Client: The target is a bacterial DUF4258 domain-containing protein.

Target sequence: MIKPEELRKLCTDDTIYLTQHYLLRMRERGIKYQDIKTVLLNGDIIEQYEDDTPFPSCLVMGLTISGKFLHVVCGIGNGLIHVITAYYPSLDKFEDDYKTRKGR

Starting nanobody, numbered sequentially along the chain: QWQLVESGGGLVQAGGSLRLSCTASGFTVSDNDMGWYRQTAGNEREWVAFIFSYGGTAYADSVKGRFTISRDNAKNTVYLQMNSLKPEDTAVYYCATKVSKRDGDGSWGQGTPVTVSS

Predicted starting complex, target first:
Amino acid sequence: MIKPEELRKLCTDDTIYLTQHYLLRMRERGIKYQDIKTVLLNGDIIEQYEDDTPFPSCLVMGLTISGKFLHVVCGIGNGLIHVITAYYPSLDKFEDDYKTRKGR
Amino acid sequence: QWQLVESGGGLVQAGGSLRLSCTASGFTVSDNDMGWYRQTAGNEREWVAFIFSYGGTAYADSVKGRFTISRDNAKNTVYLQMNSLKPEDTAVYYCATKVSKRDGDGSWGQGTPVTVSS
Repeated sequence: MIKPEELRKLCTDDTIYLTQHYLLRMRERGIKYQDIKTVLLNGDIIEQYEDDTPFPSCLVMGLTISGKFLHVVCGIGNGLIHVITAYYPSLDKFEDDYKTRKGR
Repeated sequence: QWQLVESGGGLVQAGGSLRLSCTASGFTVSDNDMGWYRQTAGNEREWVAFIFSYGGTAYADSVKGRFTISRDNAKNTVYLQMNSLKPEDTAVYYCATKVSKRDGDGSWGQGTPVTVSS
């Protein structure tokens, strides 16, 4: 289980890891690195993926710099935050607790 | 499109060694996380090893100390050195770009079969 304090400790430019491939995909979605970093620093962990590989991962939800909700999936390993993906969620698909998907 | 081609599989006796190769085209292996997986009939693919773009590695507990992942960036190729092989290592081995159940479809190779006889 990933703890919020672990994320905050590693939320620096030297310890957040994305490949160039994922940065390009995120930019195609209108998602910038600084939006991902802001969400990792200030957001809430809403799901835990204990069986993910190579490291357990989690879903973090927070606000972009422009104030949109963003989901970031990341794991912690080798002293780094490994960003797996990011996307703008549909708010009509999530409950008010930001953890539970609705049926739509 | 991105392509991955595995080679080096075959039949080997228990205790033996084998080196698998995965050559990429359409992308640079050092710009991506690369991994090896394996699959036996009727089961889901099992993660074996990763090499990250930054050069760090990770291994499944079942292969630690016996398998080594590496890459040769000049040849755009990832390797899996498998030592001290056991019959339970028998599987089809797949090379892949980053694969997580949260990241859906990565690029996969066709697989190379490895059989370890007792």

Consultant: All structures and binding effects discussed here are computed predictions rather than measurements.

Client: The binder's Tyr54, in CDR2, lies against the target's Tyr17, Leu80 and His82 and hydrogen-bonds to Asn78 and His82. What does asparagine in place of Tyr54 do to affinity?

Consultant: It sharply lowers predicted affinity, so the starting design remains our reference. The variant has no reliable modelled binding position. Asparagine is probably too small to reproduce the ring's packing and reach both hydrogen-bond partners.

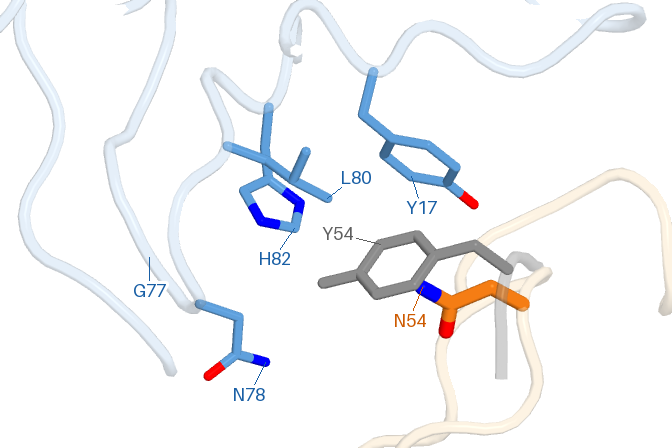
Asparagine (orange) in place of the binder's Tyr54 (gray), with target residues including Tyr17, Asn78, Leu80 and His82 in blue. In every panel, a dashed line is a polar contact in that particular model; a bond that most other predictions lack is treated as absent in the text.

Client: Lys101 in CDR3 only grazes the target's Asp51 and Asp52. Could arginine in place of Lys101 give a tighter hold?

Consultant: No, the predicted hold stays similar, and lysine stays. Arginine forms a salt bridge with Asp51, but exchanging one positive side chain for another seems to add little here.

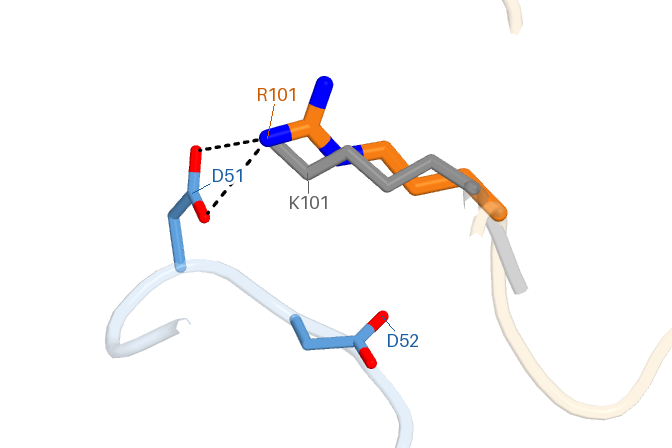
Arginine in place of Lys101, with the target's Asp51 and Asp52.

Client: Asp31 in CDR1 brushes the target's Thr19, Gln20 and His21. Does isoleucine in place of Asp31, together with isoleucine in place of Lys101 beside the target's two aspartates, reduce affinity?

Consultant: Yes, predicted affinity decreases, and neither is kept. Ile31 just reaches Thr19 and Ile101 just reaches Asp52, while the binder's Ser53 gains a hydrogen bond to the target's Tyr17. Hydrophobic side chains may suit these polar surroundings poorly, though this variant cannot separate the two effects.

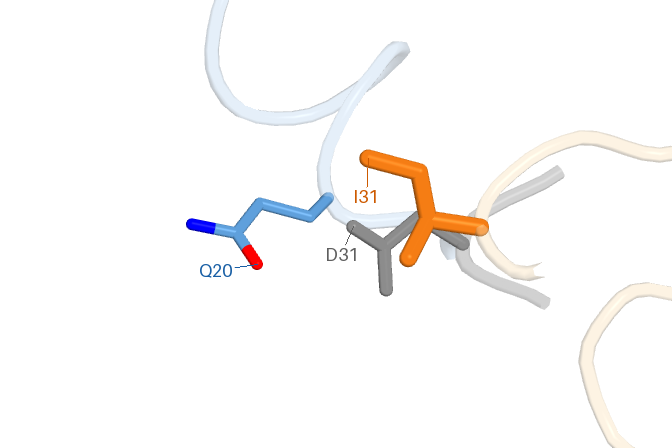
Isoleucine in place of Asp31, with the target's Gln20.

Client: Gly104 in CDR3 has no lasting contact with the target. With aspartate in place of Gly104, which way does binding move?

Consultant: Neither way in the predictions, so the reference stands. Aspartate also finds no steady partner, which probably explains the indifference.

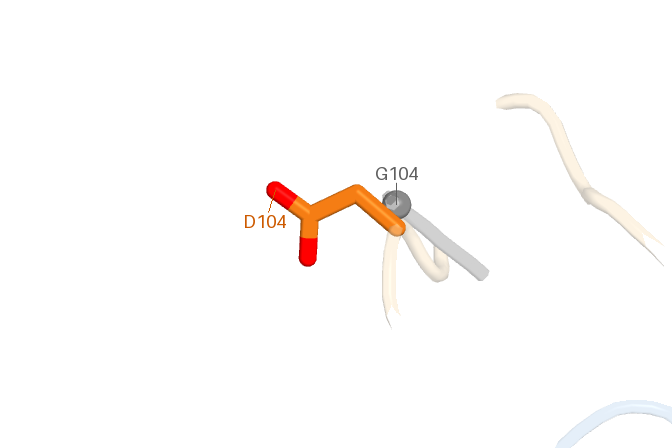
Aspartate in place of Gly104, with no target residue near enough to draw.

Client: Ser53 in CDR2 rests against the target's Tyr17 and hydrogen-bonds to it through the backbone. What does glycine in place of Ser53 do to affinity?

Consultant: It raises predicted affinity, and this variant becomes the reference. Glycine keeps the backbone bond without the packing contact. Having no side chain may let the loop settle more comfortably beside Tyr17.

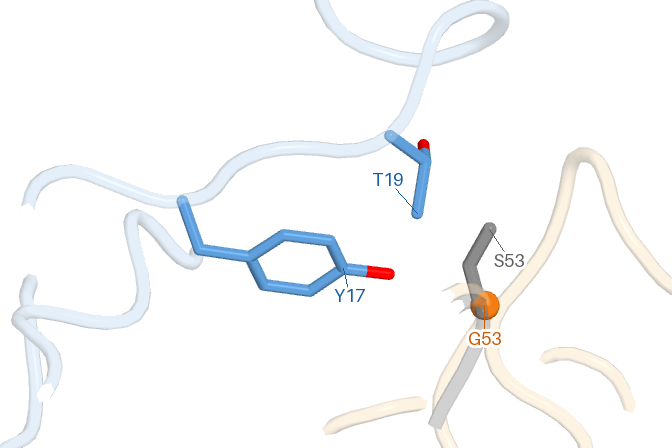
Glycine in place of Ser53, with the target's Tyr17 and Thr19.

Client: Phe52 in CDR2 nestles among the target's Tyr17, Pro54, Phe55 and His82. Could tyrosine in place of Phe52 tighten the hold?

Consultant: No, the predicted hold is far looser, and phenylalanine stays. No convincing bound arrangement emerges. Tyrosine adds only a hydroxyl, so this largely hydrophobic site may lack either room or a hydrogen-bond partner for it.

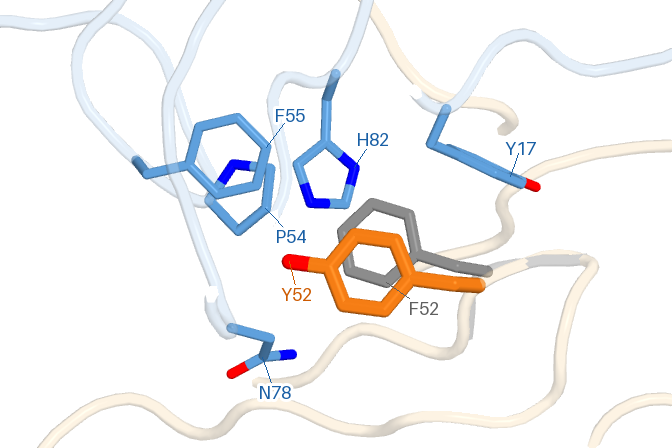
Tyrosine in place of Phe52, with the target's Tyr17, Pro54, Phe55, Asn78 and His82.

Client: In this reference, the binder's Lys101 lightly touches the target's Asp52. Does leucine in place of Lys101 reduce affinity?

Consultant: Yes, computed affinity falls, so leucine is dropped. It still skims Asp52, but the binder's Arg102 and Asp103 lose their packing against the target's Val73 and Tyr22, respectively. Removing a positive charge beside an acidic loop may unsettle this stretch of CDR3.

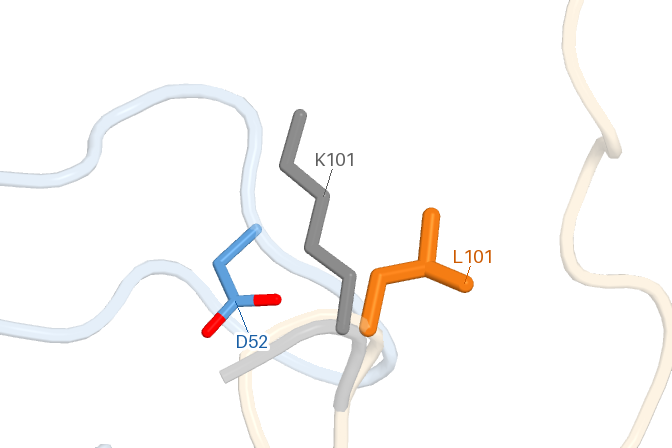
Leucine in place of Lys101, with the target's Asp52.

Client: Asn32 in CDR1 makes only glancing contact with the target's Thr19 and His21. With histidine in place of Asn32, which way does binding move?

Consultant: Upward: predicted binding improves, and His32 joins Gly53 in the reference. Its ring packs against His21. The binder's Asp31 now rests on the target's Gln20 and forms a backbone-to-backbone hydrogen bond with His21. In CDR3, Lys98 gains a hydrogen bond to the target's Thr53 backbone, while Ser100 loses one to Asp52. The ring plausibly seats CDR1 better against the helix carrying His21.

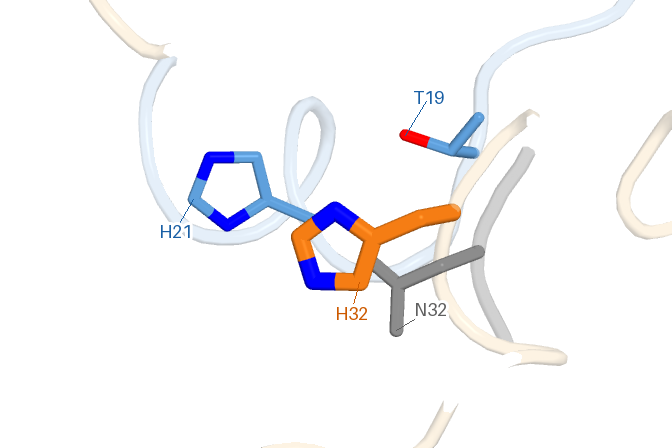
Histidine in place of Asn32, with the target's Thr19 and His21.

Client: With the binder's Asp31 now engaging Gln20 and His21, what does isoleucine in place of Asp31 do to affinity on its own?

Consultant: It lowers predicted affinity, so aspartate stays. Isoleucine leans on His21, but the backbone bond and Gln20 contact disappear. In CDR3, Ser100 and the Lys101 backbone gain hydrogen bonds to the target's Asp52, Ser100 meets Ile84, and Lys98 releases Thr53. Those gains apparently fail to offset a poorer fit at the helix.

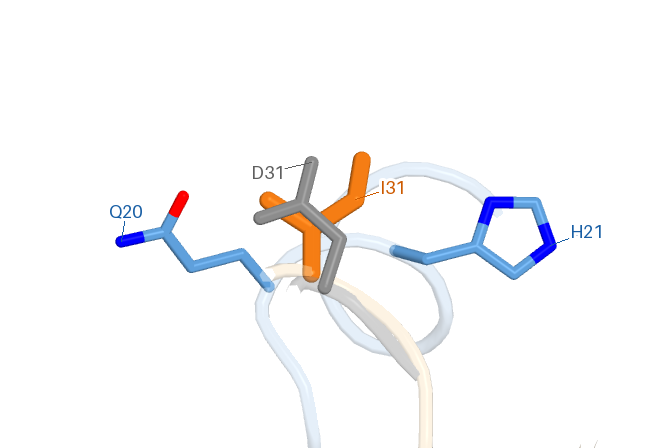
Isoleucine in place of Asp31, with the target's Gln20 and His21.

Client: Lys98 in CDR3 hydrogen-bonds to the backbone of the target's Thr53. Could alanine in place of Lys98 give a tighter hold?

Consultant: No, the modelled hold stays similar, and the reference is unchanged. Alanine makes no steady contact. The binder's Arg102 gains a salt bridge with the target's Asp52, while Lys101 loses the one it has with Asp51 in this reference. The bond to Thr53 looks dispensable.

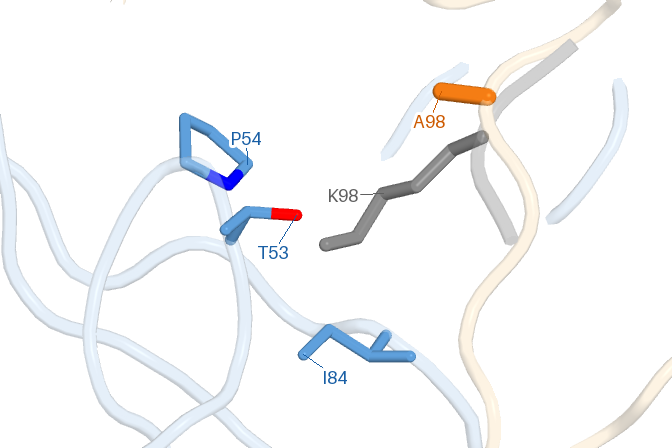
Alanine in place of Lys98, with the target's Thr53, Pro54 and Ile84.

Client: The binder's Gly53 has just its backbone hydrogen bond to the target's Tyr17. Does tyrosine in place of Gly53 reduce affinity?

Consultant: Yes, predicted affinity drops steeply, and glycine stays. The binder can no longer be placed on the target with confidence. A large ring probably crowds the spot where the CDR2 backbone approaches Tyr17.

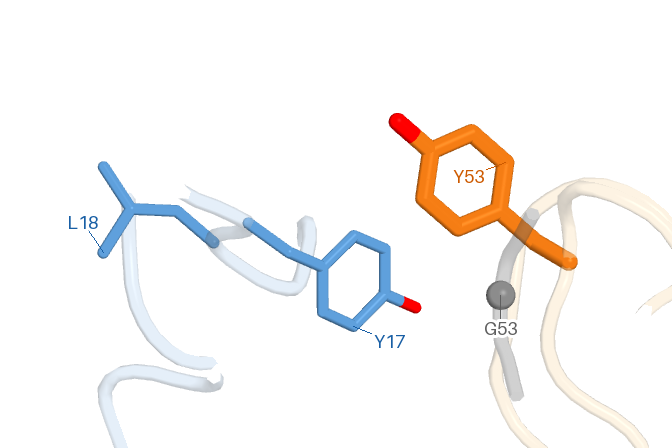
Tyrosine in place of Gly53, with the target's Tyr17 and Leu18.

Client: Arg102 in CDR3 hydrogen-bonds to the target's Tyr49, lies against Tyr49 and Val73, and sits near the target's own Arg101. With leucine in place of Arg102, which way does binding move?

Consultant: There is no predicted shift, and arginine stays. Leucine keeps only the packing against Tyr49. Relief from repulsion between the two arginines may balance the lost contacts.

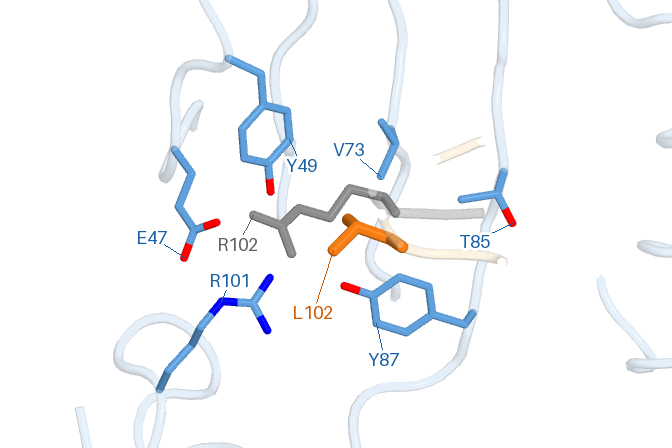
Leucine in place of Arg102, with target residues including Tyr49, Val73 and Arg101.

Client: The binder's Gly53 and Asp103 hydrogen-bond to the target's Tyr17 and Tyr22, respectively. What does phenylalanine in place of Gly53, combined with glutamine in place of Asp103, do to affinity?

Consultant: It greatly lowers predicted affinity, and neither is carried forward. There is no dependable model of the contacts. Crowding at position 53 would match the result with tyrosine, but a contribution from glutamine cannot be excluded.

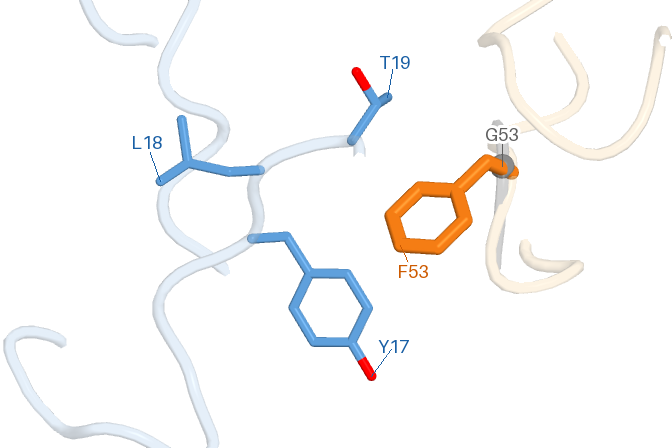
Phenylalanine in place of Gly53, with the target's Tyr17, Leu18 and Thr19.

Client: The binder's Lys101 forms a salt bridge with the target's Asp51. Could tyrosine in place of Lys101 tighten the hold?

Consultant: No, a looser hold is predicted, so lysine remains. Tyrosine lies against the target's Asp52 and Thr53, and the binder's Ala58 and Asp105 pick up contacts with the target's Pro54 and Arg25, respectively. The salt bridge is gone, however, and extra packing seems a poor substitute for positive charge here.

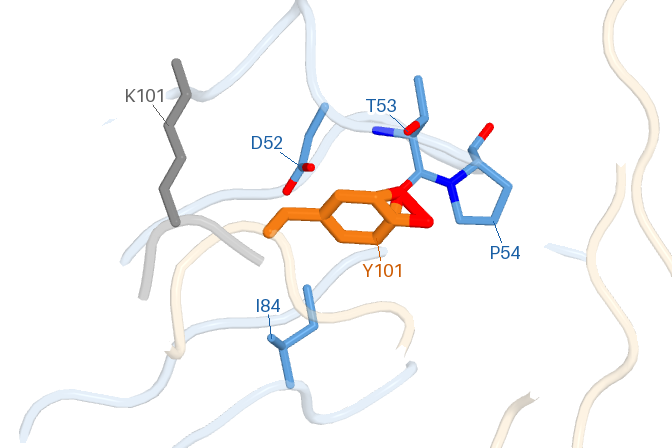
Tyrosine in place of Lys101, with the old binder overlaid on the new pose and the target's Asp52, Thr53, Pro54 and Ile84.

Client: Does leucine in place of Lys98, the binder residue bonded to the target's Thr53 backbone, reduce affinity?

Consultant: No, predicted affinity seems steady, and the reference stands. Leucine only brushes Thr53 and Pro54, and the binder's Arg102 again gains a salt bridge with the target's Asp52. As with alanine, that may compensate for the lost bond.

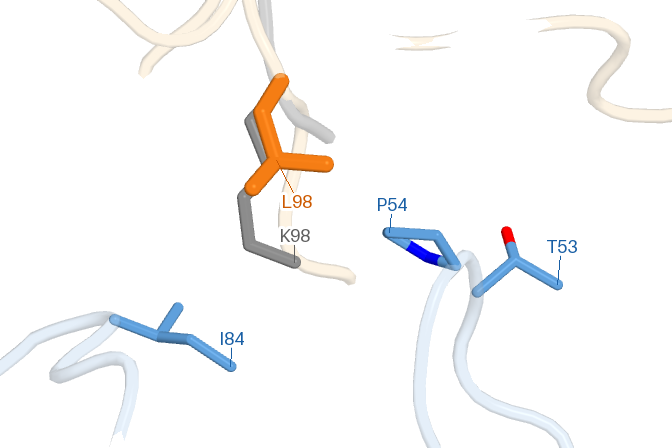
Leucine in place of Lys98, with the target's Thr53, Pro54 and Ile84.

Client: Phe50 in CDR2 rests on the target's Pro54, and the binder's Lys101 pairs with Asp51. With valine in place of Phe50 and arginine in place of Lys101, which way does binding move?

Consultant: Upward: predicted binding improves, and both enter the reference. Valine still contacts Pro54. Arginine keeps the salt bridge and adds a hydrogen bond from its backbone to the target's Asp52. The binder's Ser100 regains its contacts with Asp52 and Ile84, while Lys98 lets go of Thr53. The pair may help CDR3 settle against the acidic loop, but neither earns the credit alone: arginine by itself makes little difference in the starting design, and no variant isolates valine.

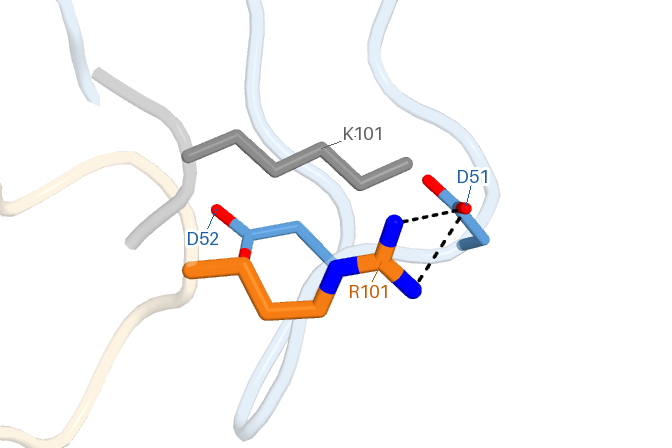
Arginine in place of Lys101, with the target's Asp51 and Asp52.

Client: Which design is best overall?

Consultant: The one carrying His32, Val50, Gly53 and Arg101. It is predicted to bind far better than the starting design, with a confidently modelled interface.

Its sequence: QWQLVESGGGLVQAGGSLRLSCTASGFTVSDHDMGWYRQTAGNEREWVAVIFGYGGTAYADSVKGRFTISRDNAKNTVYLQMNSLKPEDTAVYYCATKVSRRDGDGSWGQGTPVTVSS

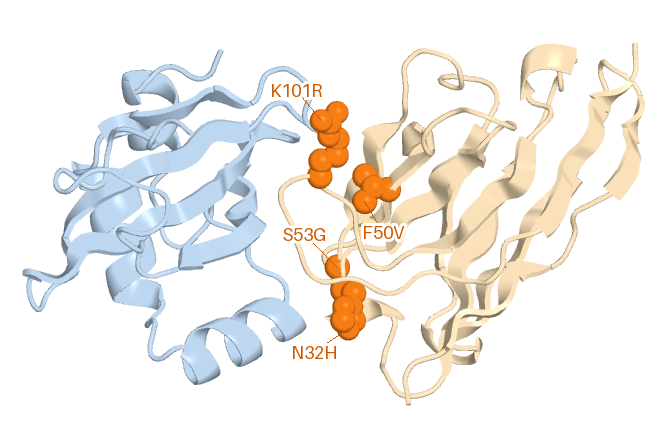
The final complex, with the target pale blue, the binder pale orange and side chains that differ from the start as orange spheres.

Client: What does this target want from a binder?

Consultant: The predictions favor an aromatic CDR2 around the target's Tyr17 and His82, with phenylalanine at binder position 52, tyrosine at 54 and glycine between them. Nearby, the binder's Trp47 and Val50 cover the target's Pro54. In CDR1, they favor aspartate at 31 and histidine at 32 against the helix bearing Gln20 and His21. In CDR3, they favor a positive side chain at 101 facing the target's Asp51 and Asp52, with arginine alongside Val50 faring best. Binder positions 98, 102 and 104 tolerate the replacements discussed without gaining from them.

The predictions argue against an added hydroxyl at 52, a bulky ring at 53, a short amide at 54, isoleucine at 31 and uncharged side chains at 101, even when new contacts appear elsewhere.